Designing a nanobody against a DUF4258 domain-containing protein

Our target is a DUF4258 domain-containing protein: MRNEKITYRLHSVKRMFERKISAEEVRYVLETGEAIEEYPDDTPYPSRLILGCYKGRIIHIVAANNRLDEEIIVITVYEPDPSEWDQECKKRIR

Our starting nanobody, numbered sequentially rather than by an antibody scheme, is: QVQLVESGGGLVQAGGSLRLSCTASGYPVSVSLMAWYRQAPGKERELVAAILSSGSTRYADSVKGRFTISRDNTKNTVSLQMDSLKPEDTAVYYCNAFIEDSRRGTATEFWGQGTQVTVSS

This is the structural model for those sequences.
Amino acid sequence: MRNEKITYRLHSVKRMFERKISAEEVRYVLETGEAIEEYPDDTPYPSRLILGCYKGRIIHIVAANNRLDEEIIVITVYEPDPSEWDQECKKRIR
Amino acid sequence: QVQLVESGGGLVQAGGSLRLSCTASGYPVSVSLMAWYRQAPGKERELVAAILSSGSTRYADSVKGRFTISRDNTKNTVSLQMDSLKPEDTAVYYCNAFIEDSRRGTATEFWGQGTQVTVSS
């Protein structure tokens, strides 16, 4: 069982509401997904872009890890745009 | 230390009504998004209705026109009025809330323990 709490930036909650992405989908991706980009210089905490798939739905989550308080902060949640990502949604298309 | 407490479930005949209630208990809290989910036996949990602090609402297609979500911010309570109930509405209903920390610009997700709704034909 994961002991880390999951905290959401408020705009991510609104985006989840607008895009019909559930908290269960977010938790699944955070637990099982693959970090495809790292942002070690992000403040106040380093963050990562996580790719996951929930019931055929591909989801990207940008999340920061606040190791001091054992907290994962969901910064944004979206379905990747296929015009901006490769066929596996793992690399940006120039 | 926040807890979500559901009430109002029970057994009702098809065509009847129930009102579910969910209260966020603990210290005074601000709630960004409150929602009701349900899970029927052998099925996955699904969103039923959601309401933002702004009052914007969203409903599952299967309940539109029959269910009404509302909130009382002074009591940190969300309610789901369920009219014209059908046997297909039988499920455990779960309250879900995002509790704000305004200092950080964040919210934390909480779930209730669930309340059974049974609609007999």

Every structure and binding outcome here is a prediction, with no experimental measurement behind it.

1. For the variant with A50S, R58H and G105D, the predicted strength of binding grows. In CDR3, Asp105 keeps glycine's backbone hydrogen bond to target Leu10 and adds a salt bridge to target Arg9. In CDR2, His58 still packs against target Phe17 and Lys20 but removes a positive charge beside that lysine, while Ser50 only grazes Phe17. Either charge change could help, though we cannot separate them. This becomes our reference, the design we build on.

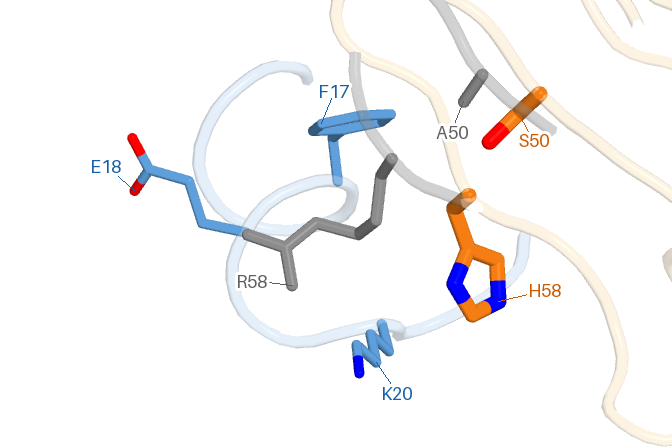
R58H and A50S near target Phe17, Glu18 and Lys20, with old side chains gray, new ones orange and target residues blue. Throughout, dashed lines are the polar contacts of just the one model drawn; the text follows the consensus of the predictions, so the two can differ.

2. It seems from the model that F98I with D105V, placed in the reference, is very unfavorable to binding. Ile98 in CDR3 still touches target Tyr8 and Val13, but without an aromatic ring it may fit them less well. Val105 keeps the backbone bond and gives up the salt bridge.

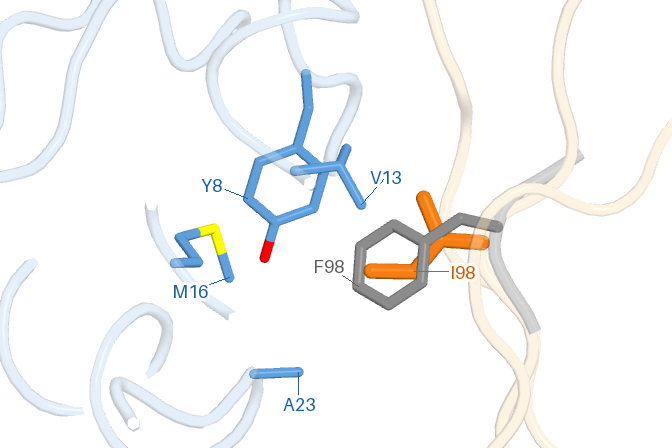
F98I beside target Tyr8, Val13, Met16 and Ala23.

3. The variant with S32D and F98Y looks, by prediction, like a better binder than the reference. Tyr98 keeps the ring against target Tyr8 and Val13, while Asp32 in CDR1 has no steady contact, where serine brushed target Leu10 and Val13. Framework Tyr37 and Trp111 now reach target Ala23, so the nanobody may sit a little differently. We carry both mutations into a new reference.

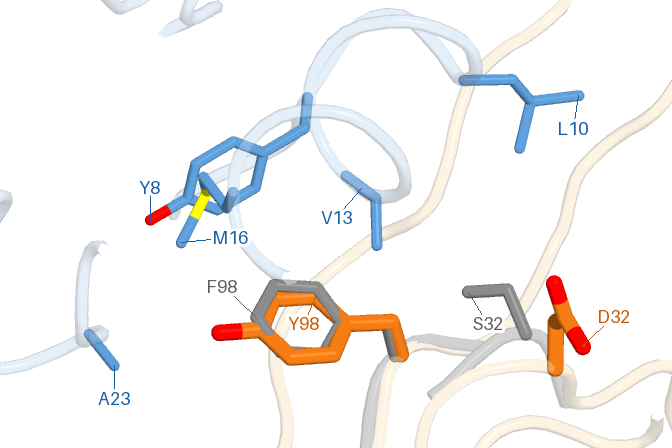
F98Y and S32D with target Tyr8, Leu10, Val13, Met16 and Ala23.

4. With H58N, Y98F and D105G, affinity for the target is estimated to be far lower than that of the reference. Asn58 keeps the packing and the hydrogen bond to target Phe17's backbone that histidine makes in this reference. Phe98 keeps its neighbors but lacks the hydroxyl, Gly105 loses the bridge to target Arg9, and framework Tyr37 leaves target Ala23. The blame could lie with several of these changes.

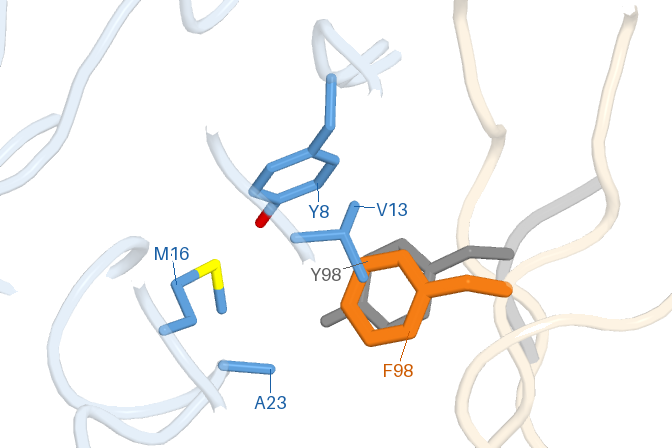
Y98F beside target Tyr8, Val13, Met16 and Ala23.

5. Combining S56Y and T108H hurts predicted binding. Tyr56 in CDR2 lies against target Phe17, as serine did. In CDR3, Thr108 hydrogen-bonds to Thr7 and packs against Lys5 on a target strand, whereas histidine merely rests on Thr7. That lost bond is a plausible cost.

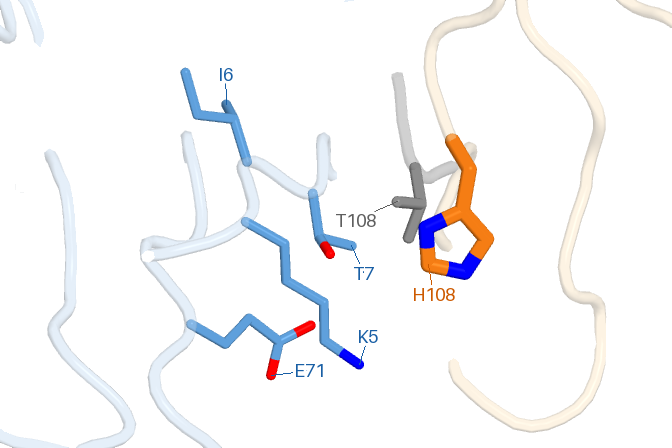
T108H near target Lys5, Ile6, Thr7 and Glu71.

6. Swapped into the reference, S50A and H58N do not appreciably alter modelled binding. Ala50 touches target Phe17, as serine does in the reference, and Asn58 preserves histidine's packing and hydrogen bond. A small residue at 50 and a neutral hydrogen-bond donor at 58 appear sufficient. We keep the reference.

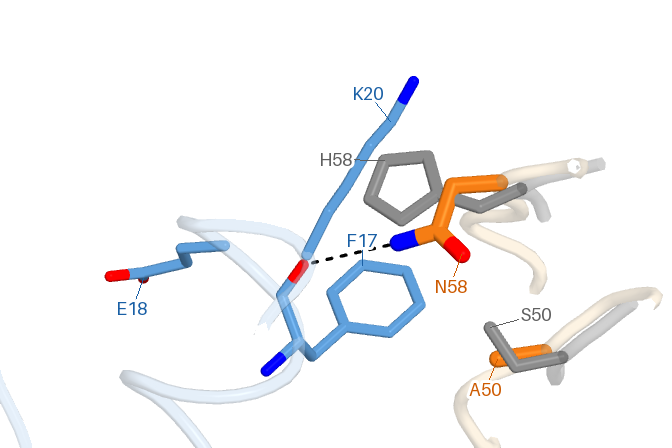
H58N and S50A near target Phe17, Glu18 and Lys20.

7. For the variant with S50K, L52D and T108N, the predicted strength of binding shrinks sharply. The model cannot place it reliably, so we have no new contacts to read. Ser50 and Leu52 both lay against target Phe17, and charged replacements probably suit that hydrophobic ring poorly. The threonine bonded to target Thr7 is gone too.

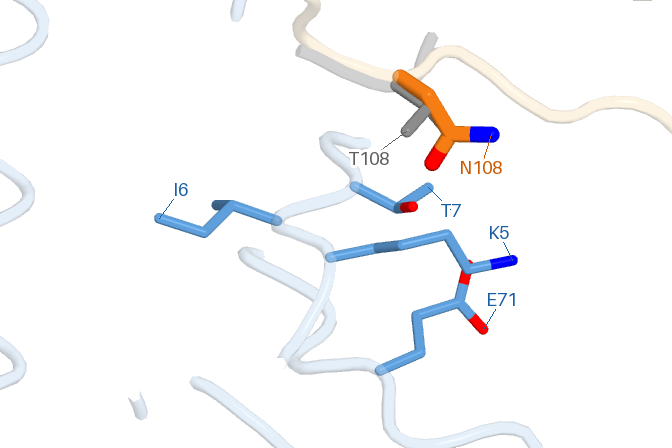
T108N laid onto the reference pose, near target Lys5, Ile6, Thr7 and Glu71.

8. It seems that S50V, T106W and E109W together are strongly unfavorable to predicted binding. Again the binding mode is uncertain. In the reference, CDR3's Thr106 lies along target Thr7, Tyr8 and Arg9, and Glu109 forms a salt bridge with target Arg27. Tryptophans may crowd this stretch, and one removes that charge pairing. Valine also adds bulk by target Phe17.

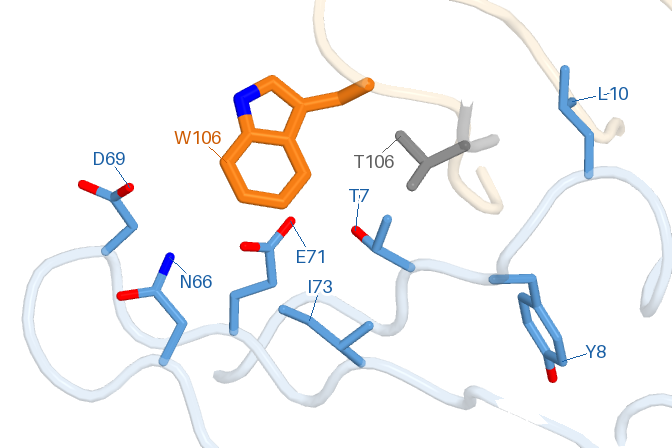
T106W laid onto the reference pose, near target Thr7, Tyr8, Leu10 and Glu71.

9. The variant with H58L, R104V and E109W looks like a much worse binder in the model, which finds no dependable placement for it. These hydrophobic side chains cannot reproduce His58's hydrogen bond to target Phe17, the salt bridge from CDR3's Arg104 to target Glu71, or Glu109's to target Arg27. We cannot tell which matters most.

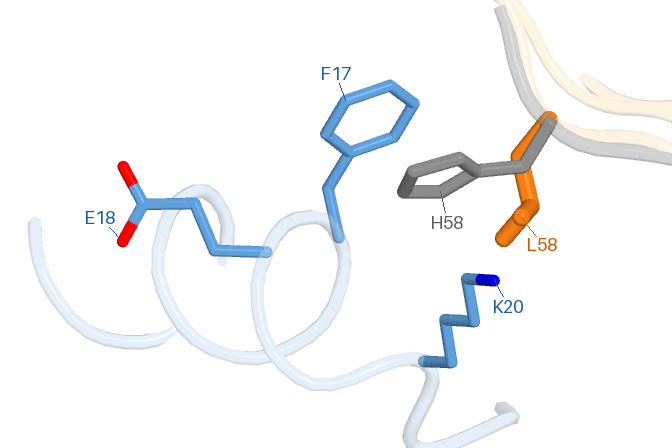
H58L laid onto the reference pose, near target Phe17, Glu18 and Lys20.

10. With L33V and L52Q, affinity is estimated to be close to that of the reference, which we retain. Val33 in CDR1 covers Val13 and Phe17 on the target helix, as leucine did, and Gln52 still meets Phe17. This patch apparently accepts a smaller hydrophobic residue at 33 and a neutral polar one at 52.

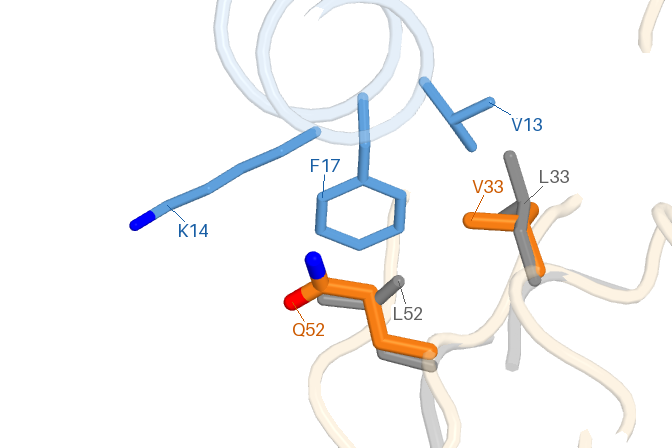
L33V and L52Q beside target Val13, Lys14 and Phe17.

11. The pair L33M and S56I is neutral for predicted binding. Flexible, nonpolar Met33 keeps the contacts with target Val13 and Phe17. Ile56 touches Phe17 just as serine did, so extra hydrophobic surface seems to buy nothing. Neither mutation is kept.

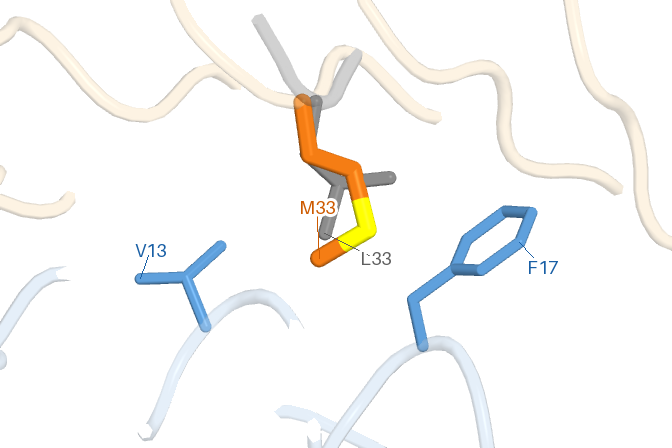
L33M beside target Val13 and Phe17.

12. Swapped into the reference, S56L, H58K and T108F impair modelled binding. Leu56 stays on target Phe17. Lys58 shifts its hydrogen bond to the backbone of target Glu18 and brings positive charge back near target Lys20. Phe108 packs against target Lys5 and Thr7 but cannot replace threonine's hydrogen bond, a loss shared with variant 5.

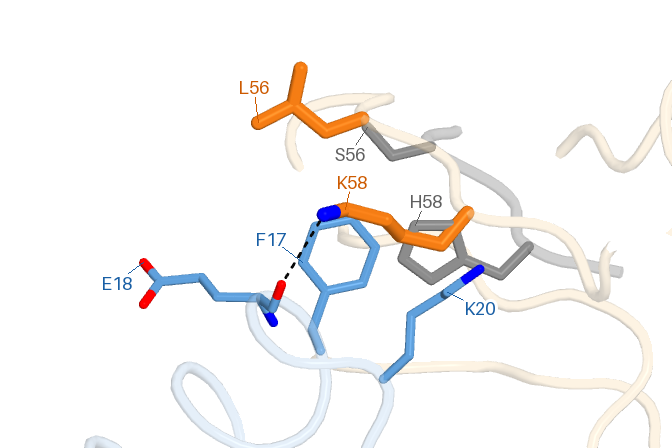
H58K and S56L near target Phe17, Glu18 and Lys20.

13. For the variant with L52G and D105G, the predicted strength of binding persists. Gly52 all but loses touch with target Phe17, and Gly105 drops the bridge to target Arg9 while keeping the backbone bond to target Leu10. Unless the effects cancel, neither side chain is essential. With variant 6, this casts suspicion on Y98F in variant 4. The reference stands.

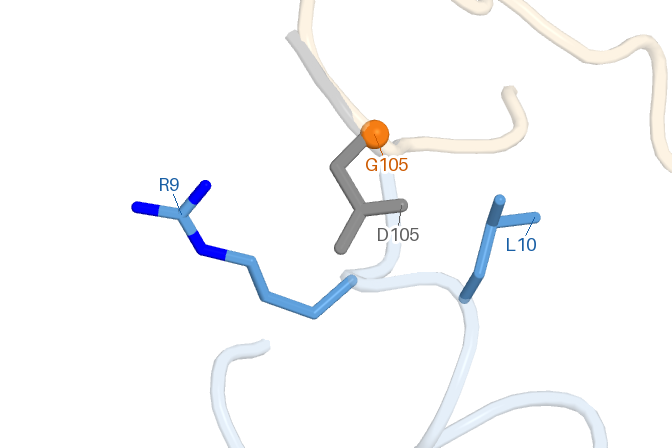
D105G beside target Arg9 and Leu10.

14. It seems from the model that L33I with R104V is highly unfavorable to binding. Ile33 retains target Val13 and Phe17, as valine and methionine did. Val104 loses the salt bridge to target Glu71 and only skims target Arg9, making it the likelier cause.

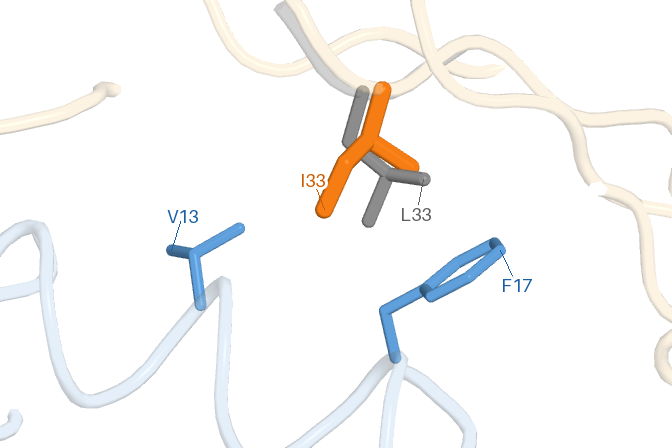
L33I beside target Val13 and Phe17.

15. The variant with I51N and D105G looks, by prediction, like a worse binder than the reference. Gly105 again loses the bridge to target Arg9, which variant 13 tolerated. Position 51 in CDR2 hardly meets target Phe17 with either side chain. Isoleucine here usually faces a nanobody's core, so asparagine may unsettle the loop.

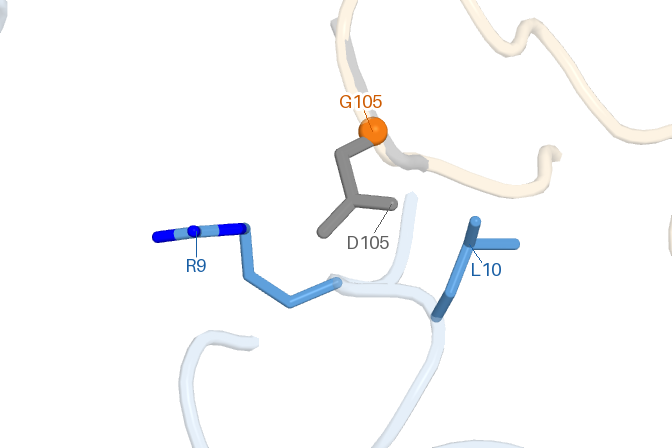
D105G with target Arg9 and Leu10.

16. With H58R and Y98F, affinity is estimated to be far below that of the reference. Arg58 packs against target Phe17 and Lys20 but lacks histidine's hydrogen bond. Phe98 still meets target Tyr8 and Val13, while framework Tyr37 loses target Ala23 and Glu24. Y98F again accompanies a large drop, although its own contacts do not explain why.

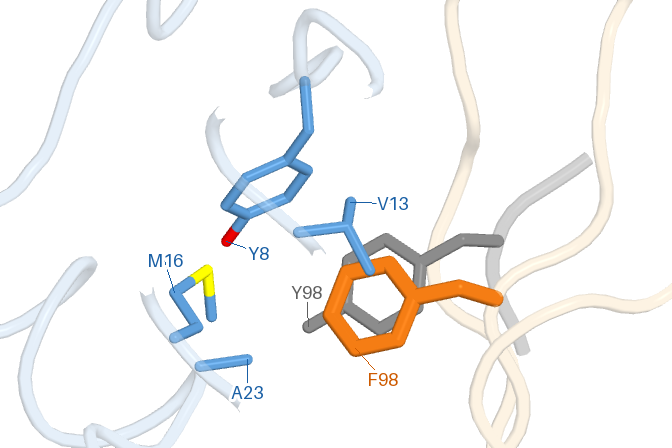
Y98F with target Tyr8, Val13, Met16 and Ala23.

17. Combining R104I, T106D and T108M greatly hurts predicted binding. Ile104 loses target Glu71, and Met108 only brushes the strand to which threonine was hydrogen-bonded. Asp106 gains a salt bridge to target Arg9 but stops packing against target Tyr8, and Asp105 loses its own bridge to Arg9. The new charge seems only to displace an existing pairing.

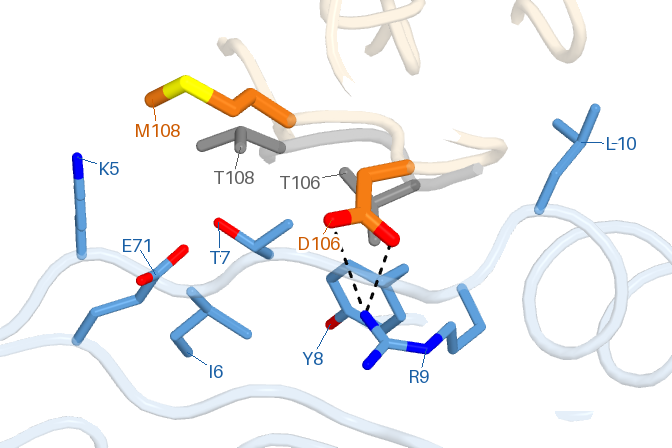
T106D and T108M along target Lys5 to Leu10, with Glu71.

18. Swapped into the reference, S50L, R104K and T108L severely impair modelled binding. Lys104 keeps the charge yet holds no steady contact, and the nanobody's Arg103 pairs with target Glu71 instead. Leu108 touches target Thr7 without a hydrogen bond. Leu50 meets target Phe17 while Ser56 loses it, which may reflect crowding.

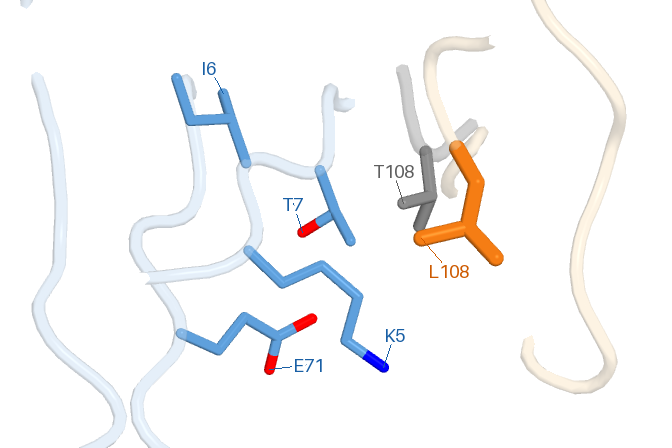
T108L near target Lys5, Ile6, Thr7 and Glu71.

19. For the variant with L33D, T57S and Y98F, the predicted strength of binding falls steeply, and no trustworthy complex emerges. Asp33 would put a charge where leucine covered target Val13 and Phe17, probably a poor match. Thr57 in CDR2 had scarcely any contact to lose, but Y98F may also contribute.

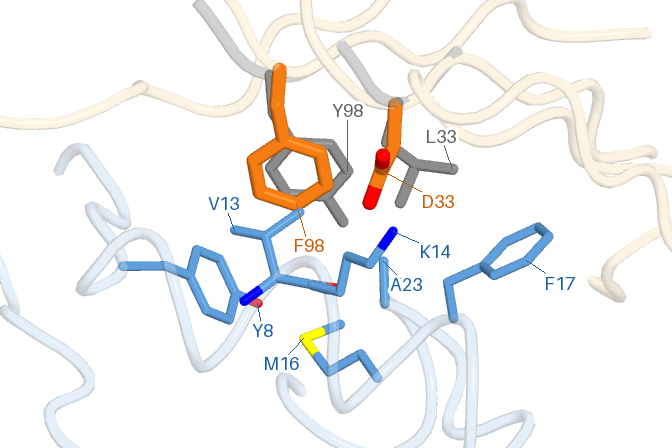
Y98F and L33D laid onto the reference pose, near target Tyr8, Val13, Met16 and Phe17.

Our best design is therefore variant 3, carrying S32D, A50S, R58H, F98Y and G105D. It is predicted to bind far better than the starting nanobody, with a confidently modelled interface: QVQLVESGGGLVQAGGSLRLSCTASGYPVSVDLMAWYRQAPGKERELVASILSSGSTHYADSVKGRFTISRDNTKNTVSLQMDSLKPEDTAVYYCNAYIEDSRRDTATEFWGQGTQVTVSS

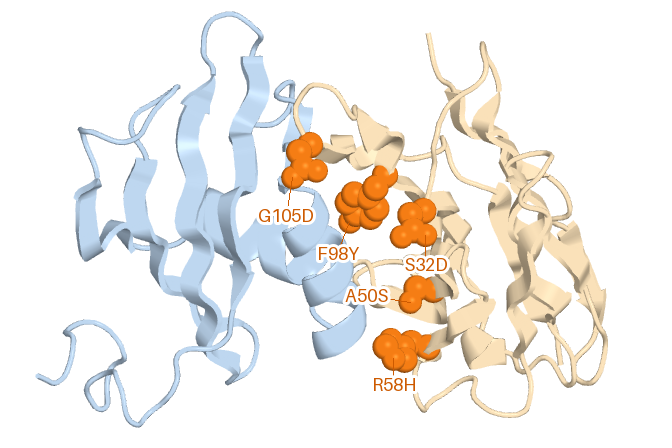
The final complex, with the target pale blue, the nanobody pale orange and side chains that differ from the start as orange spheres.

So what does this target want? Because mutations always came in groups, each preference is an inference. The predictions favor a CDR3 lying along target Ile6 to Leu10, held by backbone hydrogen bonds from nanobody positions 105, 107 and 109. They favor compact threonines at 106 and 108, the latter bonded to target Thr7, with Arg104 facing target Glu71 and Glu109 facing target Arg27. Asp105 complements target Arg9 but appears dispensable.

Against target Tyr8, Val13 and Phe17, the predictions favor tyrosine at nanobody position 98, a hydrophobic residue at 33, a small one at 50, and histidine or asparagine at 58. Positions 52 and 56 look more forgiving. Framework Tyr37, Glu44, Arg45 and Trp111 also contact the target, around Ser22 to Glu24 and Lys55, but were never varied.

The predictions argue against charges at nanobody positions 33 and 50, a positive residue at 58 near target Lys20, a polar replacement for Ile51, and bulky side chains along the target strand. They also discourage giving up Tyr98 or Arg104, even for a close chemical relative.